Scientist: The target is an FeS cluster biogenesis domain-containing protein: MKLSVDKHAAELYIREMGLAAGDALRIFVRLGGCGSVQPGLSLGIMKEVPRDPGIEQVVEGVRFYMEKDNLWYLDNRDLYVRYDGSEDDVYFDVQ

The starting binder is a nanobody: QVQLQESGGGLVQAGGSLRLSCAASGNIDGIEARGWYRQAPGKERELVAGISDDGQTNYADSVKGRFTISRDNAKNTVYLQMNSLKPEDTAVYYCAVEKRLSRFSNIYMLYWGQGTQVTVSS

With each chain numbered sequentially, how does it sit?

Colleague: Its CDR3 pairs with the target's I45 strand through the backbones of N106 and Y108, while I107 rests against a target helix. Binder E32 and E98 form salt bridges with target R30. All structures and binding effects here come from computation, not experiment. Each variant is compared with the template, the best design so far.

Scientist: Is the predicted effect of N58->K, S102->T and L110->P on affinity positive, negative, or null?

Colleague: Strongly negative. N58 and S102 originally hydrogen-bond to target L31 and E16, and L110 touches target M46. No reliable pose emerges; proline may distort the backbone.

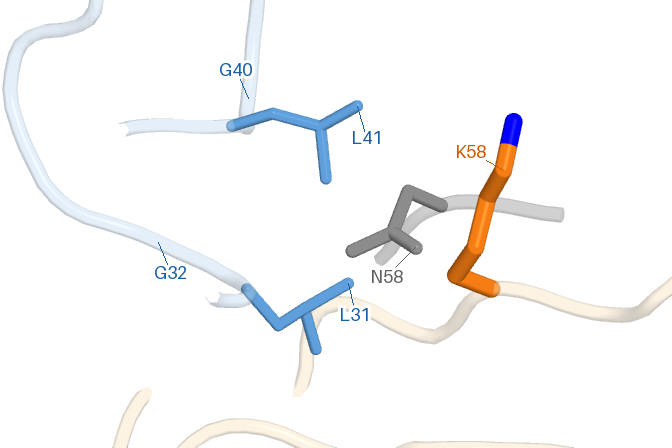
N58->K near target L31, G32, G40 and L41, with the old side chain gray, the new orange and the target blue. The close-ups each come from a single predicted structure, whose polar contacts are dashed; the discussion ignores those that don't recur across predictions.

Scientist: How's modelled binding affected by S52->Y, E98->M and N106->L?

Colleague: Very negatively, leaving the placement uncertain. Methionine cannot reproduce E98's salt bridge to target R30, which may contribute.

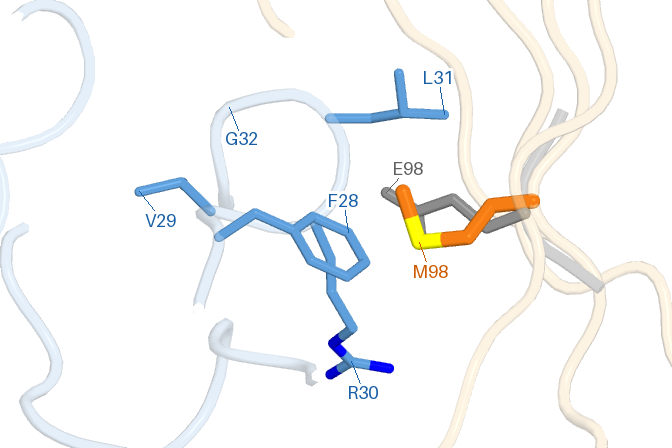
E98->M near target F28 through G32.

Scientist: Does the S102->N, I107->P, Y108->L variant represent a predicted improvement?

Colleague: No, a large regression, in a different pose. Position 107 leaves the target helix for L43, G44 and F92. L108 keeps the backbone bond but loses tyrosine's contacts with target F28, R30 and G44.

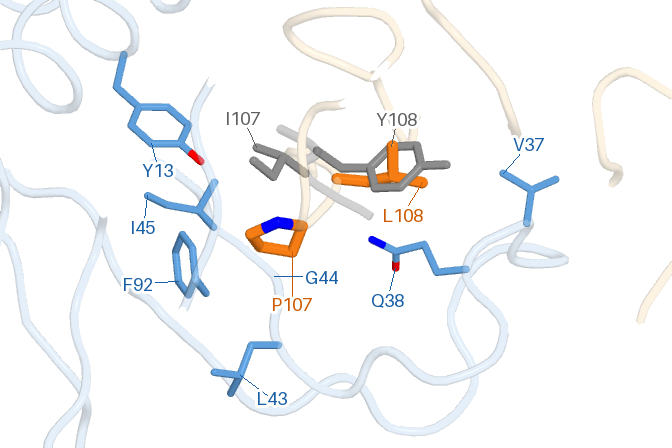
I107->P and Y108->L near target L43, G44, I45 and F92, with the old binder overlaid on the new pose.

Scientist: Is S52->D with I107->L and Y108->E an upgrade?

Colleague: No, a steep predicted downgrade, without a dependable pose. Glutamate probably replaces poorly the ring lying against target F28 and R30.

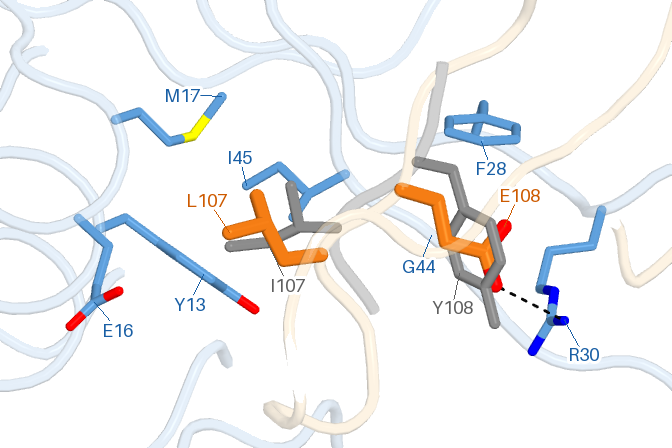
Y108->E and I107->L near target Y13, M17, F28 and R30.

Scientist: What is the expected effect of E98->W and Y108->Q on affinity?

Colleague: Strongly negative. Both original side chains engage target F28 and R30, so replacing them together may explain why the binder finds no convincing position.

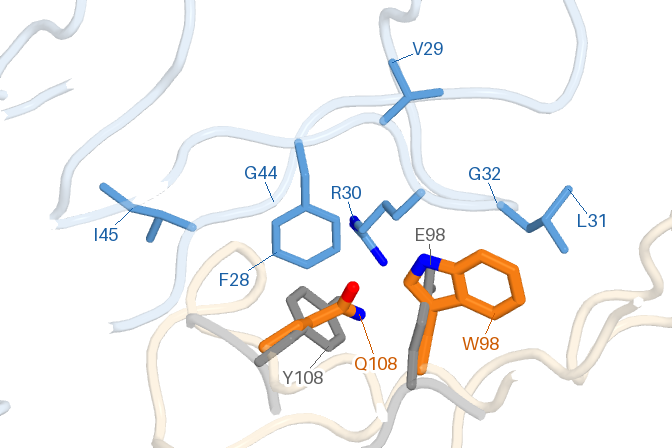
Y108->Q and E98->W near target F28, R30 and L31.

Scientist: How's predicted binding affected by S102->N and I107->T?

Colleague: Negatively. N102 loses serine's hydrogen bond to target E16. Where isoleucine covers target Y13, E16 and M17, the smaller, more polar threonine reaches only M17.

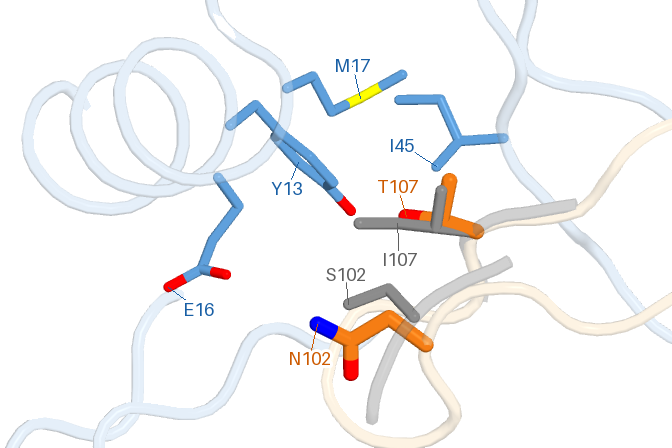
I107->T and S102->N near target Y13, E16 and M17.

Scientist: Do E32->W, A33->L and G35->Y improve modelled binding?

Colleague: No, a large regression, with no trustworthy pose. The acid pairing with target R30 disappears, and the added bulk may crowd target L31.

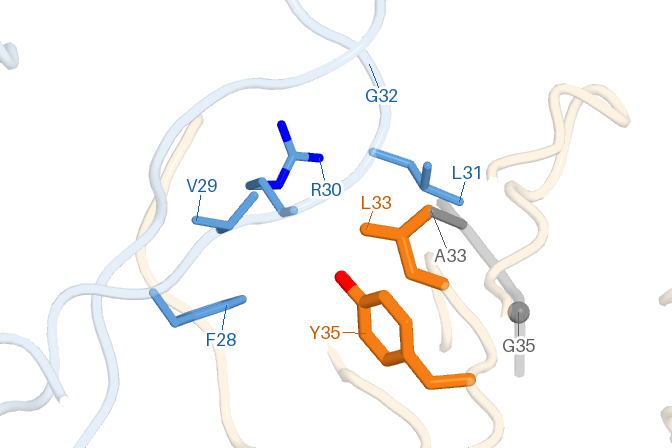
A33->L and G35->Y near target R30 and L31.

Scientist: Is D53->I with E98->D and Y108->F an upgrade?

Colleague: Yes, a predicted upgrade, and the new template. D98 loses contact with target F28 but keeps the R30 salt bridge and L31 backbone bond. F108 still lies against target F28 and R30, without tyrosine's hydrogen bond to R30. Position 53 stays off the interface, while binder L47 and N58 gain contacts. The substituted residues' contacts don't explain the gain.

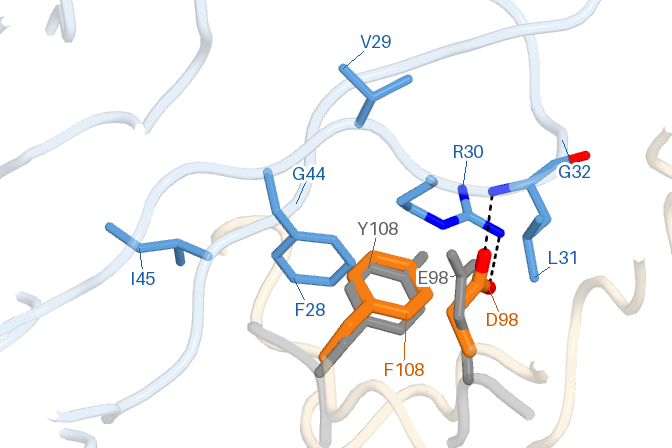
Y108->F and E98->D near target F28, R30, L31 and I45.

Scientist: Is the computed effect of F104->L and N106->T positive, negative, or null?

Colleague: Positive, and both carry forward. In the template, F104 touches only target D89; leucine also reaches L12, Y13 and E16, perhaps fitting the helix better than a flat ring. T106 preserves the strand pairing and adds a hydrogen bond to target Y13.

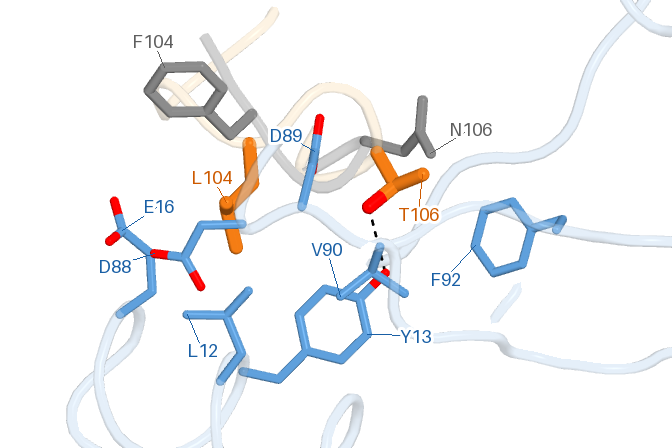
N106->T and F104->L near target L12, Y13, E16 and F92.

Scientist: How's expected binding affected by R34->M, S105->R and I107->L?

Colleague: Negatively. R105 trades serine's side-chain hydrogen bond for salt bridges with target D84 and D89. L107 loses target Y13 and E16, keeping M17 and gaining I45, so side-chain shape may matter here. Position 34 remains peripheral.

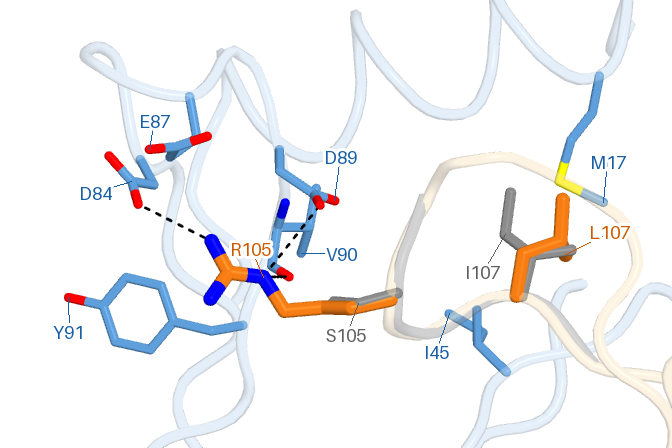
S105->R and I107->L near target M17, I45, D84 and D89.

Scientist: Does R34->M with M109->T and L110->R improve predicted binding?

Colleague: Yes, an improvement, and this becomes the template. R110 keeps leucine's contacts with target F28 and M46 and adds a hydrogen bond to the V29 backbone, plausibly using both its hydrocarbon stem and polar tip. Positions 34 and 109 only graze the target before and after, though no substitution is isolated.

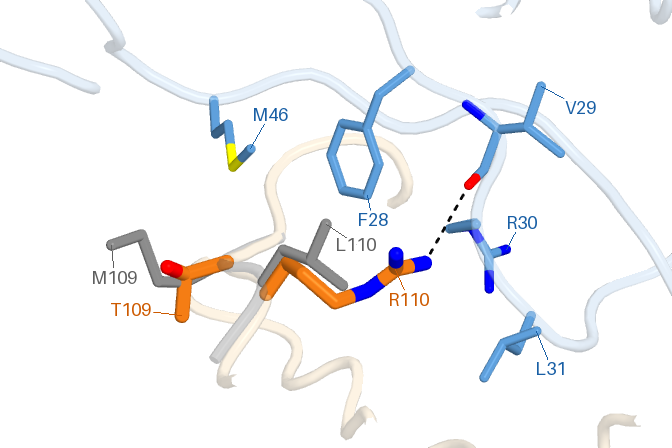
L110->R and M109->T near target F28, V29 and M46.

Scientist: Is S52->T with R103->L and S105->K an upgrade?

Colleague: No, a predicted downgrade. L103 forfeits arginine's salt bridge and hydrogen bond to target D88. K105 swaps a side-chain bond to target D89 for a salt bridge with E87, apparently too little compensation. Position 52 stays marginal.

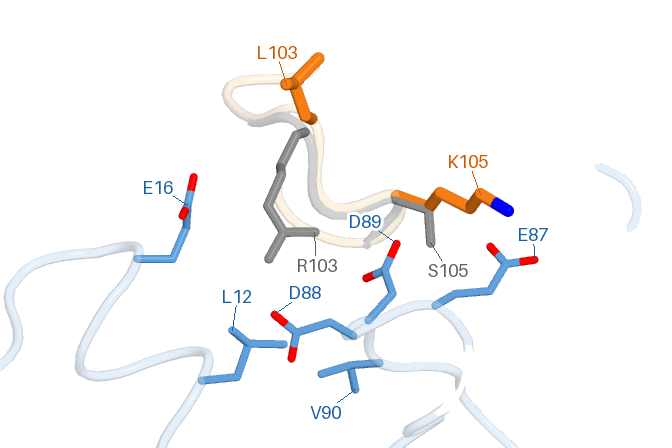
S105->K and R103->L near target E87, D88 and D89.

Scientist: What is the modelled effect of N58->M, S105->T and F108->L on affinity?

Colleague: Negative. T105 preserves the bonds to target D89, so the others seem likelier causes: M58 loses target P39 and G40, and L108 loses the ring's contact with target F28.

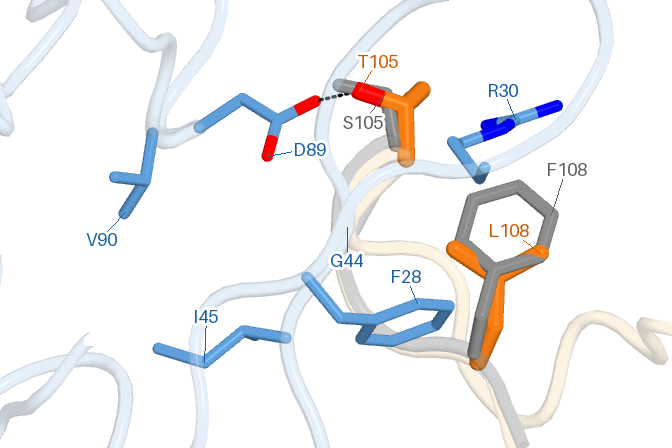
F108->L and S105->T near target F28, R30 and D89.

Scientist: How's computed binding affected by S52->Q and R110->F?

Colleague: Very negatively. F110 adds contact with target L31 but loses the V29 backbone bond, while Q52 gains a bond to target G33. Nearby CDR2 contacts rearrange, yet the size of the drop remains unexplained.

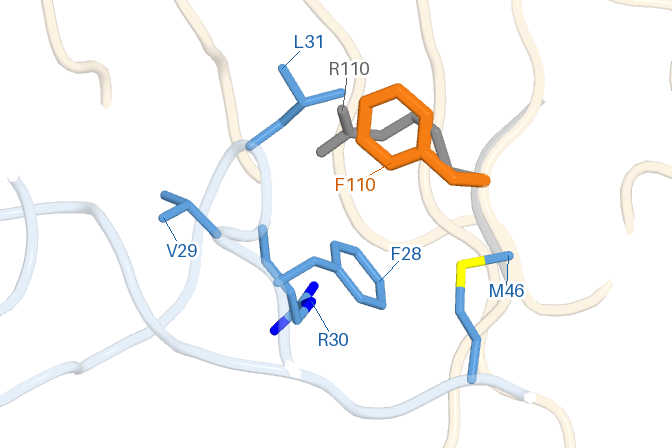
R110->F near target F28, V29, L31 and M46.

Scientist: Do A33->W, N58->L and R110->V represent a predicted improvement?

Colleague: No, a large regression. W33 extends to target G32, but the nonpolar L58 and V110 lose the hydrogen bonds to target P39 and V29, along with contacts to L41 and M46.

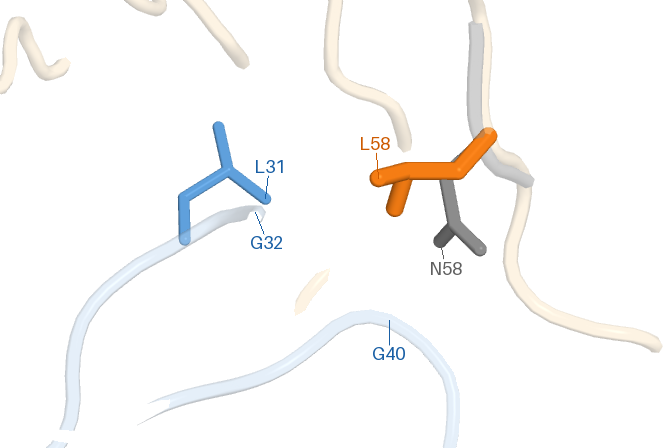
N58->L near target L31, G32 and G40, with the old binder overlaid on the new pose.

Scientist: Is G35->R with N58->G and R103->Y an upgrade?

Colleague: No, a severe predicted downgrade, with the pose unresolved. The side chains bonding to target P39 and D88 are gone, and arginine may not fit beside target L31.

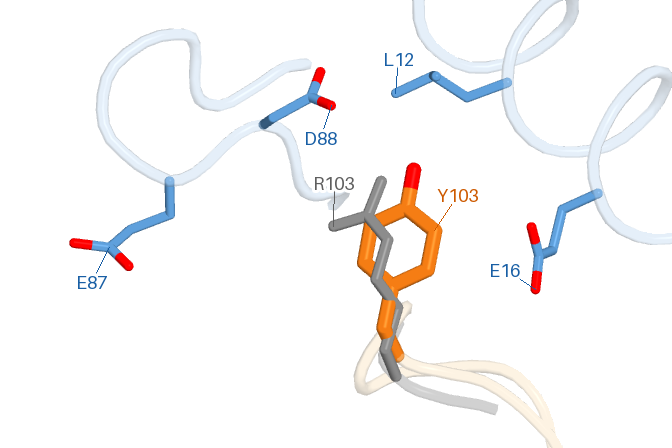
R103->Y near target E16, E87 and D88.

Scientist: Is the expected effect of S52->N, N58->D and R103->E positive, negative, or null?

Colleague: Strongly negative. The pose changes, and none of the three holds a lasting contact. Target D88, formerly paired with R103, may repel the glutamate.

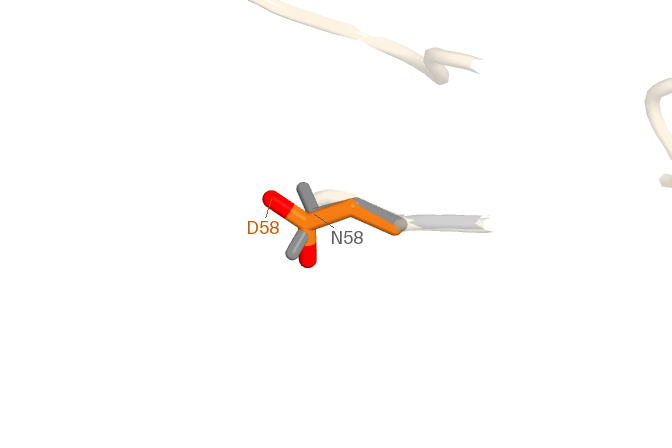
N58->D, with the old binder overlaid on the new pose and no target residue close enough to draw.

Scientist: How's predicted binding affected by M34->I, S102->D and R103->K?

Colleague: Negatively. D102 replaces a hydrogen bond to target E16 with likely charge repulsion, and K103 pairs with that glutamate instead of target D88. Position 34 still only brushes target L31.

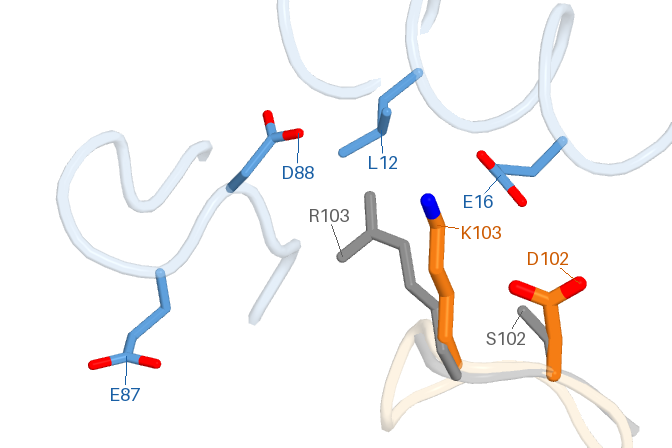
R103->K and S102->D near target E16 and D88.

Scientist: Which design comes out best overall?

Colleague: The one carrying R34->M, D53->I, E98->D, F104->L, N106->T, Y108->F, M109->T and L110->R. Its modelled interface is confident, and it is predicted to bind far better than the start: QVQLQESGGGLVQAGGSLRLSCAASGNIDGIEAMGWYRQAPGKERELVAGISIDGQTNYADSVKGRFTISRDNAKNTVYLQMNSLKPEDTAVYYCAVDKRLSRLSTIFTRYWGQGTQVTVSS

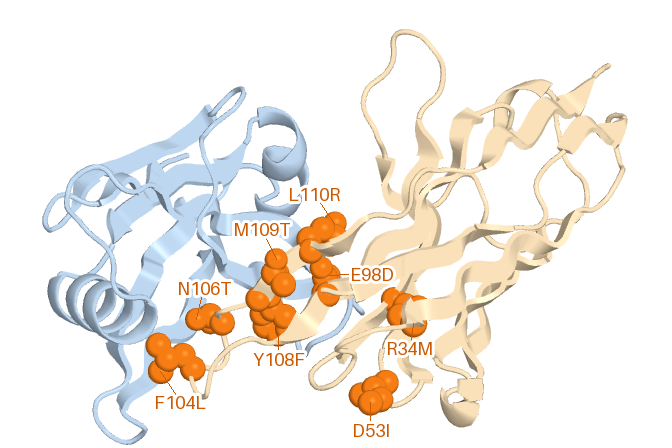
The final complex, with the target pale blue, the binder pale orange and the substituted side chains as orange spheres.

Scientist: What does this target want from a binder?

Colleague: The predictions favor a CDR3 that pairs with the target's I45 strand through T106 and F108, with L104 and I107 covering the target helix and the ring at 108 against target F28 and R30.

Around that core they favor matched polar partners: acids at 32 and 98 near target R30, serine at 102 for target E16, arginine at 103 for target D88, and a small hydroxyl residue at 105 for target D89. Binder N58 and R110 combine packing with hydrogen bonds to the target backbone.

They disfavor proline at 107 or 110, bulk at 33 and 35, and acids at 102 or 103. Because the substitutions come in groups, each single-position preference remains an inference.